# A nanobody against an Mth938-like protein, mutation by mutation

The target is an Mth938-like domain-containing protein from Alphaproteobacteria. The site on it combines strands, helices and loops, and offers a mix of exposed backbone, charged side chains and hydrophobic surface. The binder is a nanobody (VHH).

Target sequence: MRALAWRDAPAVDALTVAHLGDLFDLEIQPEFLLVGTGAGLRQPPRAFVRELEGRGIGVEAMDSRAAARAWGVLRAEDRWIVAALMPLV

Starting nanobody: EVQLVESGGGLVQPGGSLRLSCAASGFTIKYYIMSWVRQAPGKGLEWIGRIDRRGTTDYNPSLESLVTISRDNSKNTLYLQMNSLRAEDTATYYCARVRVAAPPGTVDAAYWGQGTTVTVSS

A model of the two together, with the target as the first chain:
Amino acid sequence: MRALAWRDAPAVDALTVAHLGDLFDLEIQPEFLLVGTGAGLRQPPRAFVRELEGRGIGVEAMDSRAAARAWGVLRAEDRWIVAALMPLV
Amino acid sequence: EVQLVESGGGLVQPGGSLRLSCAASGFTIKYYIMSWVRQAPGKGLEWIGRIDRRGTTDYNPSLESLVTISRDNSKNTLYLQMNSLRAEDTATYYCARVRVAAPPGTVDAAYWGQGTTVTVSS
């Protein structure tokens, strides 16, 4: 399982697939991208979600504390997902 | 914008059958876990079941013989088939998109529809 932790995250409403860098440079595409949106839940742009869905990848957004907890659960279940986490500060 | 719109509720006689629909927009249903939840008048939320990305269903054991969850990915629509309806099945029925880490049986969801009301009356 693979994760990106942004140090200088883009604003959630300006998020693009380019901001993910090489997160999806993988031999097997994951089933989900888990997005931690910082201290509170904010929704990523529809275009961001549609582009990932066009690749067969679902997108789940939650605040970054919730995302870290979900990441731990999914890692323990050996699920094939990736995460991108915005900082709390 | 993510929206879930339930339809197909109404008045049905005991022993009858009903199919509820949930039209999804703002996301592609086949890549997400979807669920049905109901709330009888004056009661709490009761989980009915879910369908995952692969089409695998999981049901509340108390309802499993009475309900079937399916979807039509070409219409971006989730379905709940209910059979052998009884007065205790009178409720508002909600379609929901489940959080990716939520265990089966969870009534908490990322997105909810507004619900459709089913009344079973003798």

Every structure and effect on binding here is a computed prediction, presumably a fair guess, and none is measured. Residues are numbered sequentially along each chain, without an antibody numbering scheme.

At the start, the nanobody's CDR1 loop gathers Thr28, Tyr31 and Tyr32 around the target's helical Glu53. In CDR2, Arg53 hydrogen-bonds to the target's loop backbone at Glu31 and Gly56. In CDR3, Val100 rests on the target's strand residues Phe32 and Glu60, and Ala101 on its helical Ala70 and Leu74, while Arg97 and Tyr111 hydrogen-bond to its Val59 backbone and Gln43, respectively. Each step mutates the current lead, the best design so far, and is compared with it.

## Step 1: D58H and V100P

D58H with V100P leaves predicted affinity about the same, and the starting design remains the current lead. Binder position 58, in CDR2, makes no lasting target contact with either side chain. Pro100 keeps valine's contacts with target Phe32 and Glu60 and adds Met62. Meanwhile, binder Arg53 trades its backbone hydrogen bonds for a salt bridge to target Glu60, but comes near the target's like-charged Arg79. These gains and losses may cancel.

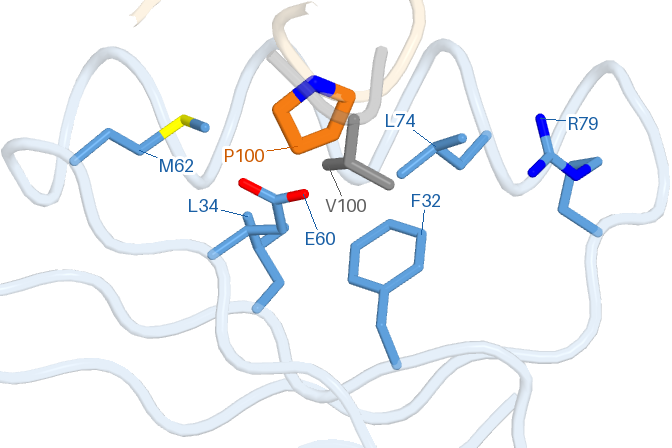
V100P near target Phe32, Glu60 and Met62, with the old side chain gray, the new one orange and target residues blue. These views use one predicted model apiece and draw its polar contacts as dashes; the text goes by what most predictions agree on, which may be fewer bonds.

## Step 2: T28R

With T28R, predicted affinity decreases, and the mutation is dropped. Binder Thr28 hydrogen-bonds to target Glu53 through both backbone and side chain, whereas the arginine variant cannot be placed reliably. Although its charge complements glutamate, arginine may be too long for this close-range arrangement.

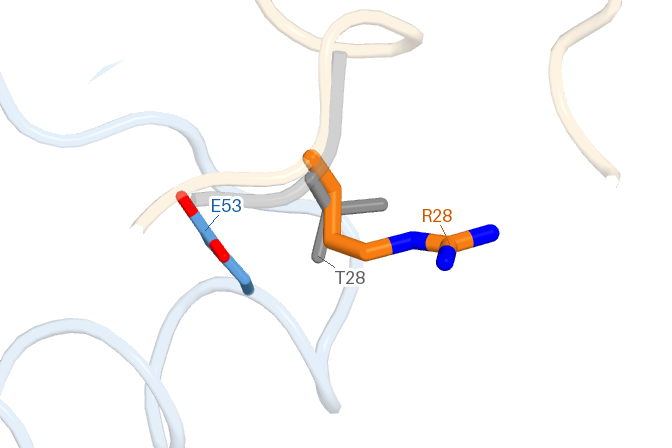
T28R beside target Glu53.

## Step 3: F27R

F27R increases predicted affinity and gives a new lead. In CDR1, Phe27 only grazes target Glu53; Arg27 forms a salt bridge with it and hydrogen-bonds to the backbone of target Val59. Binder Tyr31 also gains a hydrogen bond to the Glu53 backbone, though Thr28 and Tyr111 lose their hydrogen bonds to the target. Compared with step 2, this suggests that a complementary charge helps only where its geometry fits.

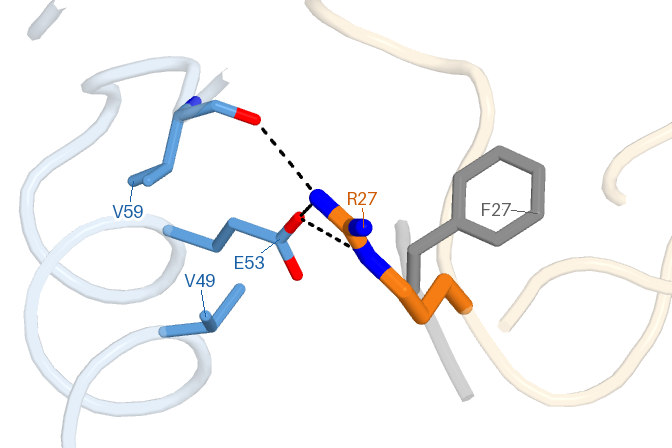
F27R with target Val49, Glu53 and Val59.

## Step 4: R53Y, R97M, V100W and A101I

Under R53Y, R97M, V100W and A101I, the modelled interface deteriorates sharply, so the current lead stays. In that lead, binder Val100 fits against target Phe32, Glu60 and Leu74, and its backbone hydrogen-bonds to Glu60 and Arg79. The variant has no dependable pose. Tryptophan may crowd this spot, and losing binder Arg53 may undo its hydrogen bonds, but the effects cannot be separated.

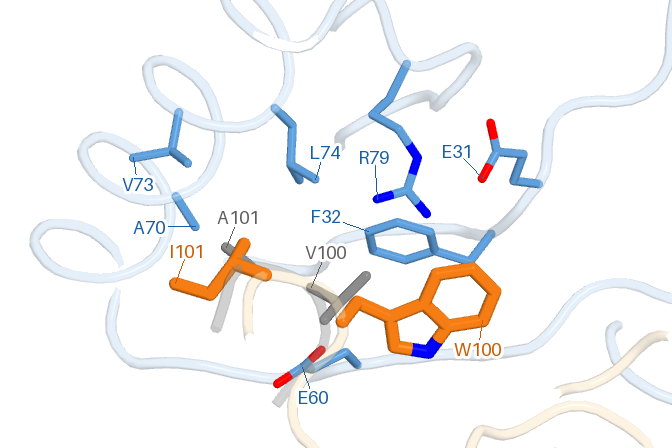
V100W and A101I among target Phe32, Glu60, Ala70 and Leu74.

## Step 5: R27F, R99F, V100L and A101Y

Combining R27F, R99F, V100L and A101Y greatly decreases predicted affinity, and the set is discarded. It removes binder Arg27's salt bridge to target Glu53 and puts bulky side chains at consecutive CDR3 positions near target Glu60, Phe32 and Leu74. The resulting placement is too uncertain to show which change matters.

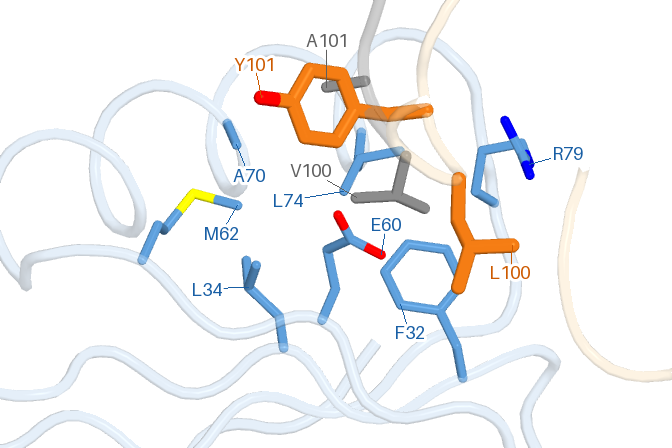
V100L and A101Y near target Phe32, Met62, Ala70 and Leu74.

## Step 6: V98A and T106S

With V98A and T106S, the modelled interface improves, and both CDR3 mutations join the current lead. Neither changes its own contacts: binder residue 98 still only brushes target Glu60, and residue 106 has no stable partner. However, binder Arg99 gains a salt bridge to Glu60, while Tyr31 loses contact with target Gly58. The smaller side chains may act indirectly, letting the loop settle into a more favorable shape.

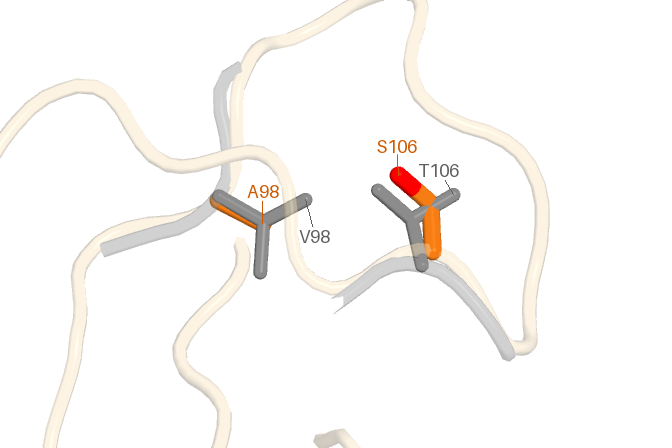
V98A and T106S, with no target residue near enough to draw.

## Step 7: A101Y

A101Y alone leaves predicted affinity essentially unchanged and is not adopted here. Binder Tyr101 keeps alanine's contacts with target Ala70 and Leu74 and extends to Met62. This hydrophobic patch apparently has room for a ring, but the added contact brings no clear benefit.

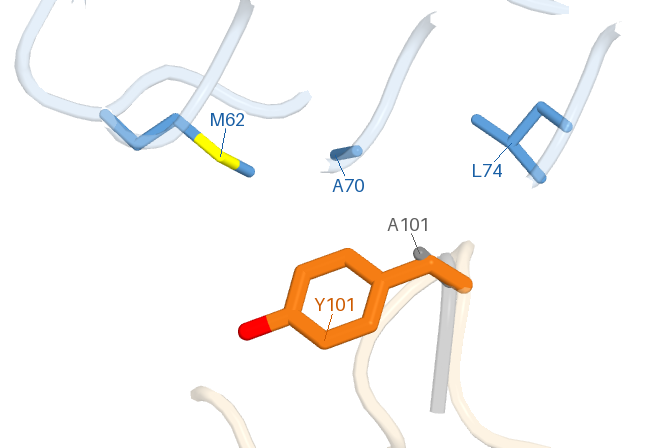
A101Y against target Met62, Ala70 and Leu74.

## Step 8: I33D, R53Y, R97Y and A101M

After I33D, R53Y, R97Y and A101M, predicted affinity decreases steeply, and the current lead is retained. Binder Ile33 and Arg97 have only marginal contacts beforehand, whereas Arg53 bonds to the target's loop backbone and Ala101 meets its helix. No reliable pose emerges. Losing Arg53 is one plausible cost, shared with step 4, but it is not isolated.

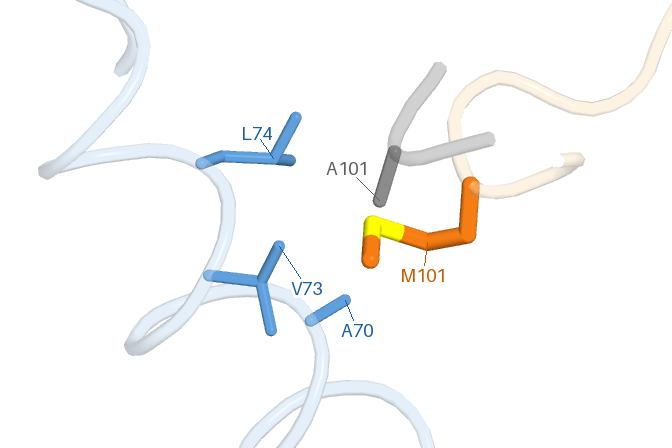
A101M beside target Ala70, Val73 and Leu74.

## Step 9: Y32Q and A101F

Y32Q with A101F makes the modelled interface deteriorate badly, and neither is kept. Binder Tyr32 lies against target Phe32, Glu53 and Gly58 and hydrogen-bonds to Glu53 and the Val59 backbone. The variant's contacts are uncertain. Since position 101 tolerates a ring in step 7, the likelier cause is that glutamine cannot reproduce tyrosine's flat surface and well-placed hydroxyl.

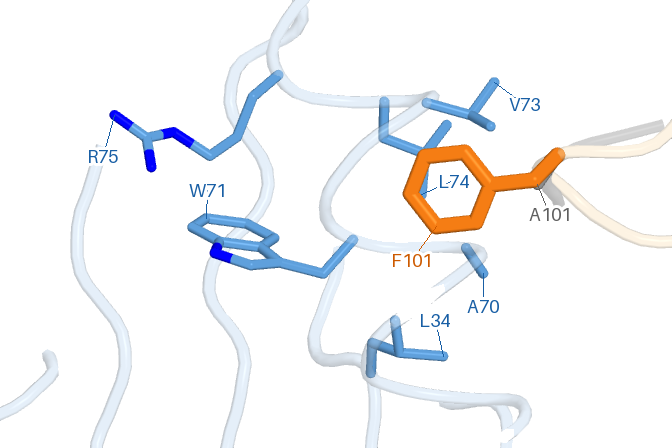
A101F, with the variant laid onto the earlier design's pose, near target Ala70, Trp71 and Leu74.

## Step 10: R27F, T28D, D52E and R99V

R27F, T28D, D52E and R99V together bring a large decrease in predicted affinity and are rejected. The binder loses the salt bridges from Arg27 to target Glu53 and from Arg99 to target Glu60. Its Asp28 gains a backbone hydrogen bond to Glu53 but puts a like charge beside it, and position 52 still has no steady contact. The pose shifts, bringing binder Arg53 near target Arg79. A more negative binder probably suits this acidic site poorly.

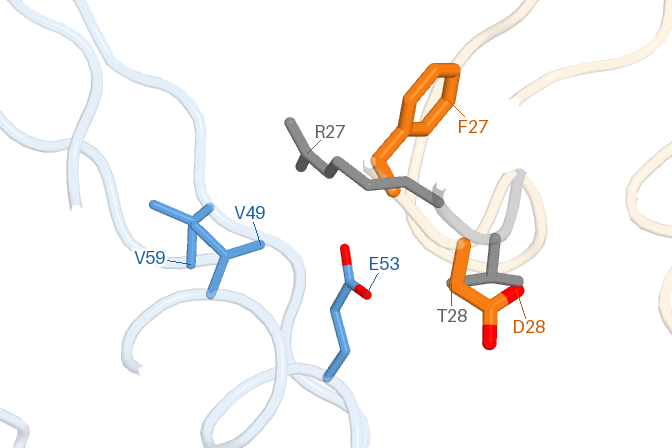
R27F and T28D with target Val49, Glu53 and Val59.

## Step 11: Y32H and V100L

With Y32H and V100L, the modelled interface deteriorates severely, leaving the current lead in place. Both original binder residues touch target Phe32 and make hydrogen bonds nearby, and the variant finds no convincing position. Histidine may fall short of tyrosine's partners, or leucine may fit less well than the compact valine.

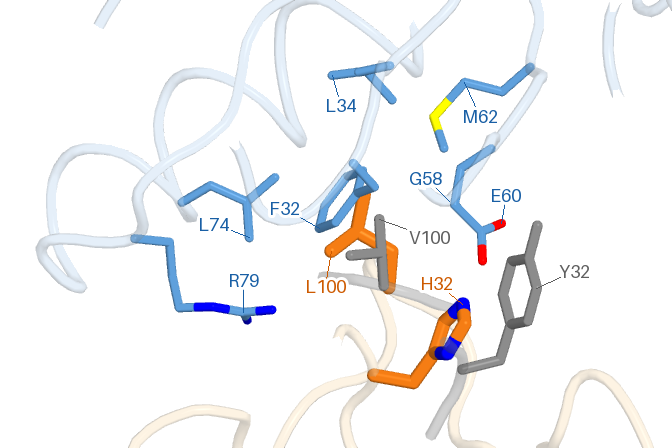
V100L and Y32H around target Phe32, Gly58 and Glu60.

## Step 12: R27W, Y31N, V100W and A101M

For R27W, Y31N, V100W and A101M, predicted affinity decreases markedly, and none carries forward. The binder gives up Arg27's charge and the Tyr31 ring that covers target Glu53 and Gly56, while adding bulk in CDR3. Without a trustworthy pose, lost contacts and crowding both remain possible explanations.

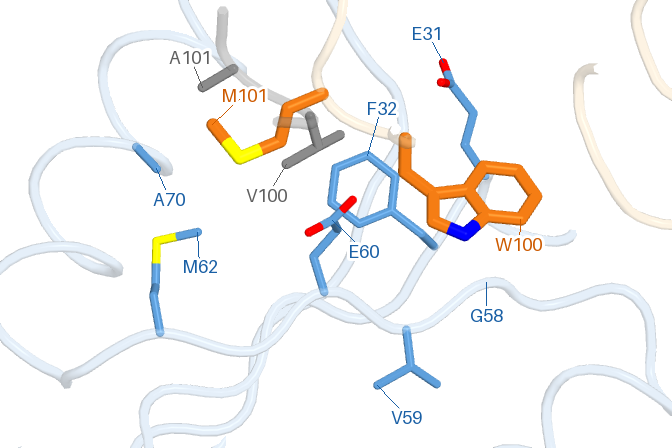
V100W and A101M near target Phe32, Glu60, Met62 and Ala70.

## Step 13: T28H and Y31Q

T28H plus Y31Q strongly decreases predicted affinity, so the current lead stands. In it, binder Thr28 and Tyr31 both sit against target Glu53, with Tyr31 also bonding to its backbone and touching Gly56. The variant cannot be positioned with confidence. Both mutations lie in CDR1, suggesting that this loop's fit matters even when CDR3 is untouched.

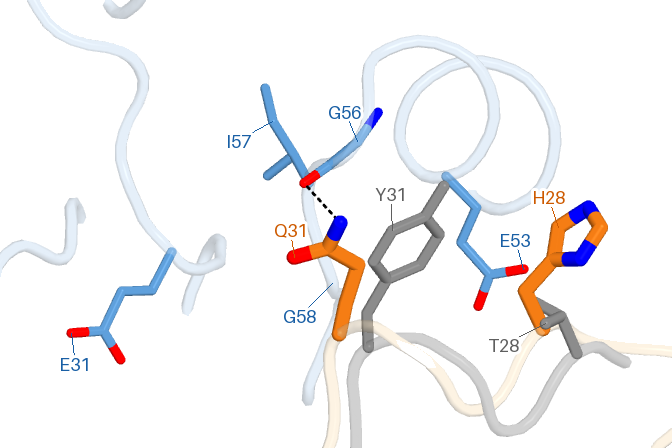
Y31Q and T28H near target Glu53, Gly56 and Gly58.

## Step 14: R27F

R27F on its own decreases predicted affinity, and the current lead keeps arginine. Binder Phe27 loses the salt bridge to target Glu53 and the hydrogen bond to the Val59 backbone. Binder Thr28 recovers its hydrogen bonds to Glu53, apparently without fully compensating. This mirrors step 3.

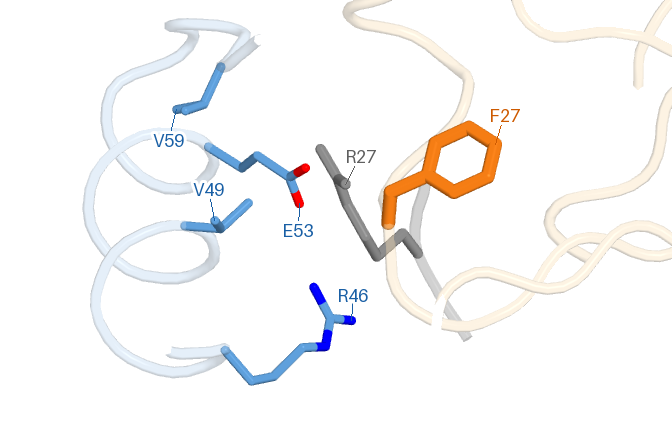
R27F among target Arg46, Val49, Glu53 and Val59.

## Step 15: R53L and V100P

When R53L accompanies V100P, the modelled interface deteriorates greatly; the pair yields no credible pose and is dropped. Leucine cannot make the side-chain hydrogen bonds that binder Arg53 offers target Glu31 and Gly56. Proline lacks an amide hydrogen, which could disturb binder Val100's backbone bonding. Its tolerance in step 1 points toward R53L, but that was a different lead.

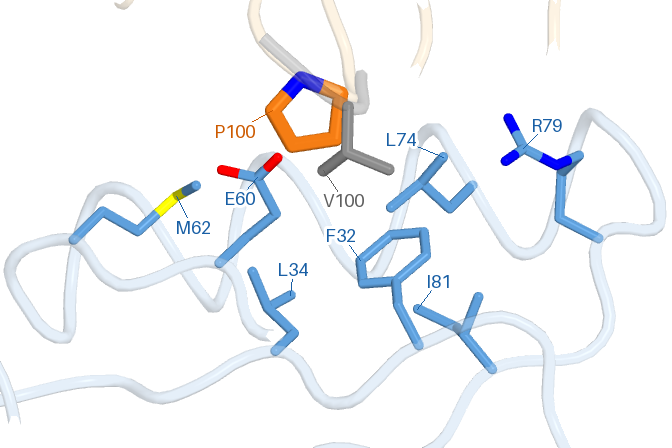
V100P with target Phe32, Glu60, Leu74 and Arg79.

## Step 16: R27F, I33T, A101Y and V107T

With R27F, I33T, A101Y and V107T, predicted affinity increases, and all four enter the current lead. Binder Tyr101 adds target Met62 to its contacts with Ala70 and Leu74. Arg27's bonds disappear, but binder Thr28 again hydrogen-bonds to target Glu53, and binder Arg97 takes up the Val59 backbone. Neither new threonine has a lasting target contact.

Alone, R27F is unfavorable and A101Y neutral, so the gain seems to depend on the threonines or on the combination. The contacts do not fully explain it.

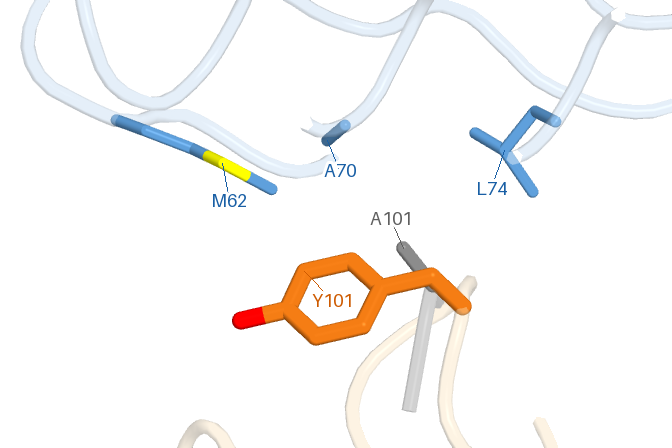
A101Y beside target Met62, Ala70 and Leu74.

## Step 17: R99S

R99S causes a large decrease in predicted affinity and is not kept. Binder Arg99 forms a salt bridge with target Glu60, which the short, neutral serine hardly reaches. Binder Val100 gains contact with target Leu74, evidently too little to compensate. This single mutation argues that the bridge matters, supporting the reading of step 6.

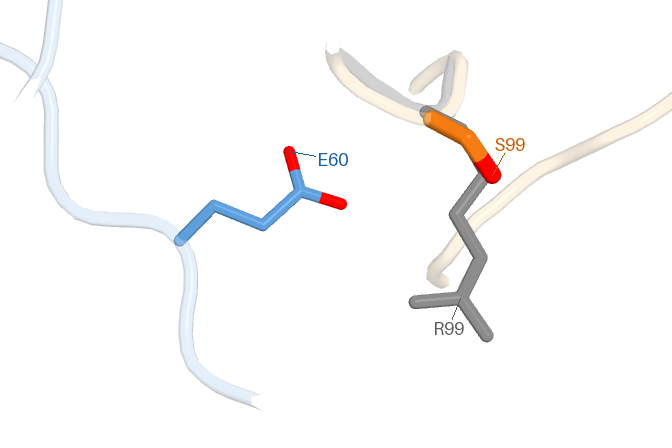
R99S beside target Glu60.

## Step 18: T28D

With T28D, predicted affinity holds roughly steady, and the current lead keeps threonine. Binder Asp28 preserves the backbone hydrogen bond to target Glu53 but loses the side-chain bond and packing, and brings a like charge close. The contacts do not explain why this costs so little, though the backbone bond may be the more important part.

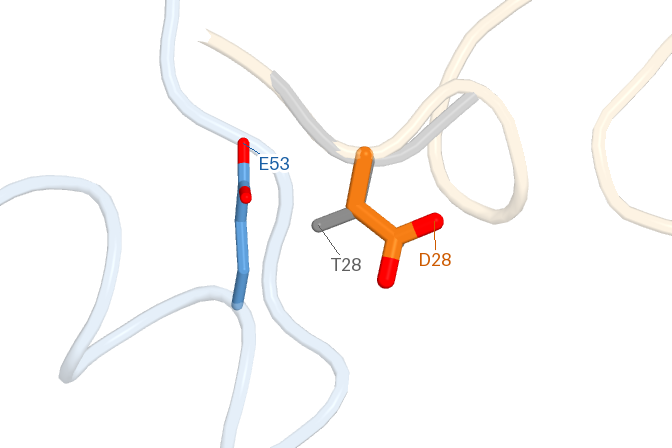
T28D beside target Glu53.

## The final design

The best design is the lead from step 16, which differs from the start by I33T, V98A, A101Y, T106S and V107T, with position 27 back to phenylalanine. Its predicted affinity is far higher than the starting design's, and its interface is modelled with confidence.

Final nanobody: EVQLVESGGGLVQPGGSLRLSCAASGFTIKYYTMSWVRQAPGKGLEWIGRIDRRGTTDYNPSLESLVTISRDNSKNTLYLQMNSLRAEDTATYYCARARVYAPPGSTDAAYWGQGTTVTVSS

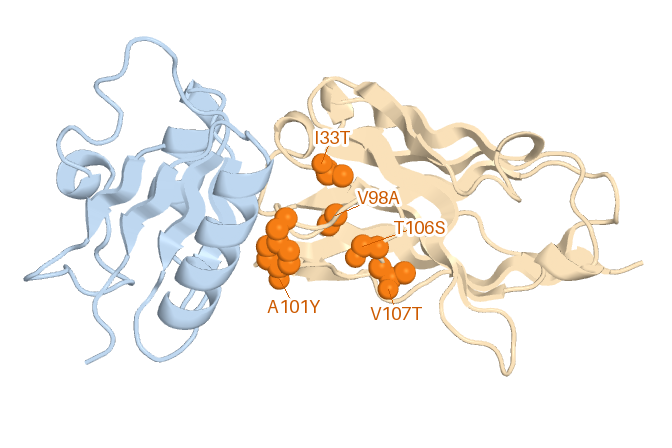
The whole final complex, with the target pale blue, the binder pale orange and side chains that differ from the start as orange spheres.

## What this target wants from a binder

The predictions favor a binder that engages the target's Glu53 and Glu60 and the exposed backbone nearby. The clearest preference is for a long, positive side chain at binder position 99, where arginine pairs with Glu60. Around Glu53, they favor a small polar residue at binder position 28 and tyrosines at 31 and 32. Arg27 beats phenylalanine in direct comparisons, yet the best design does without it, reaching the same target partners through Thr28 and Arg97.

The predictions also favor keeping binder Arg53 on the target's loop backbone and compact Val100 against target Phe32 and Glu60, although the evidence for these, as for the CDR1 tyrosines, comes from combined mutations. Binder position 101 accepts alanine or tyrosine against the hydrophobic helix surface, and residues with little target contact may help by shaping the loops.

They disfavor removing Arg99, placing arginine at 28, stripping positive charge while adding acids, and replacing several contact residues at once, especially when that sacrifices a CDR1 tyrosine or adds bulk at position 100.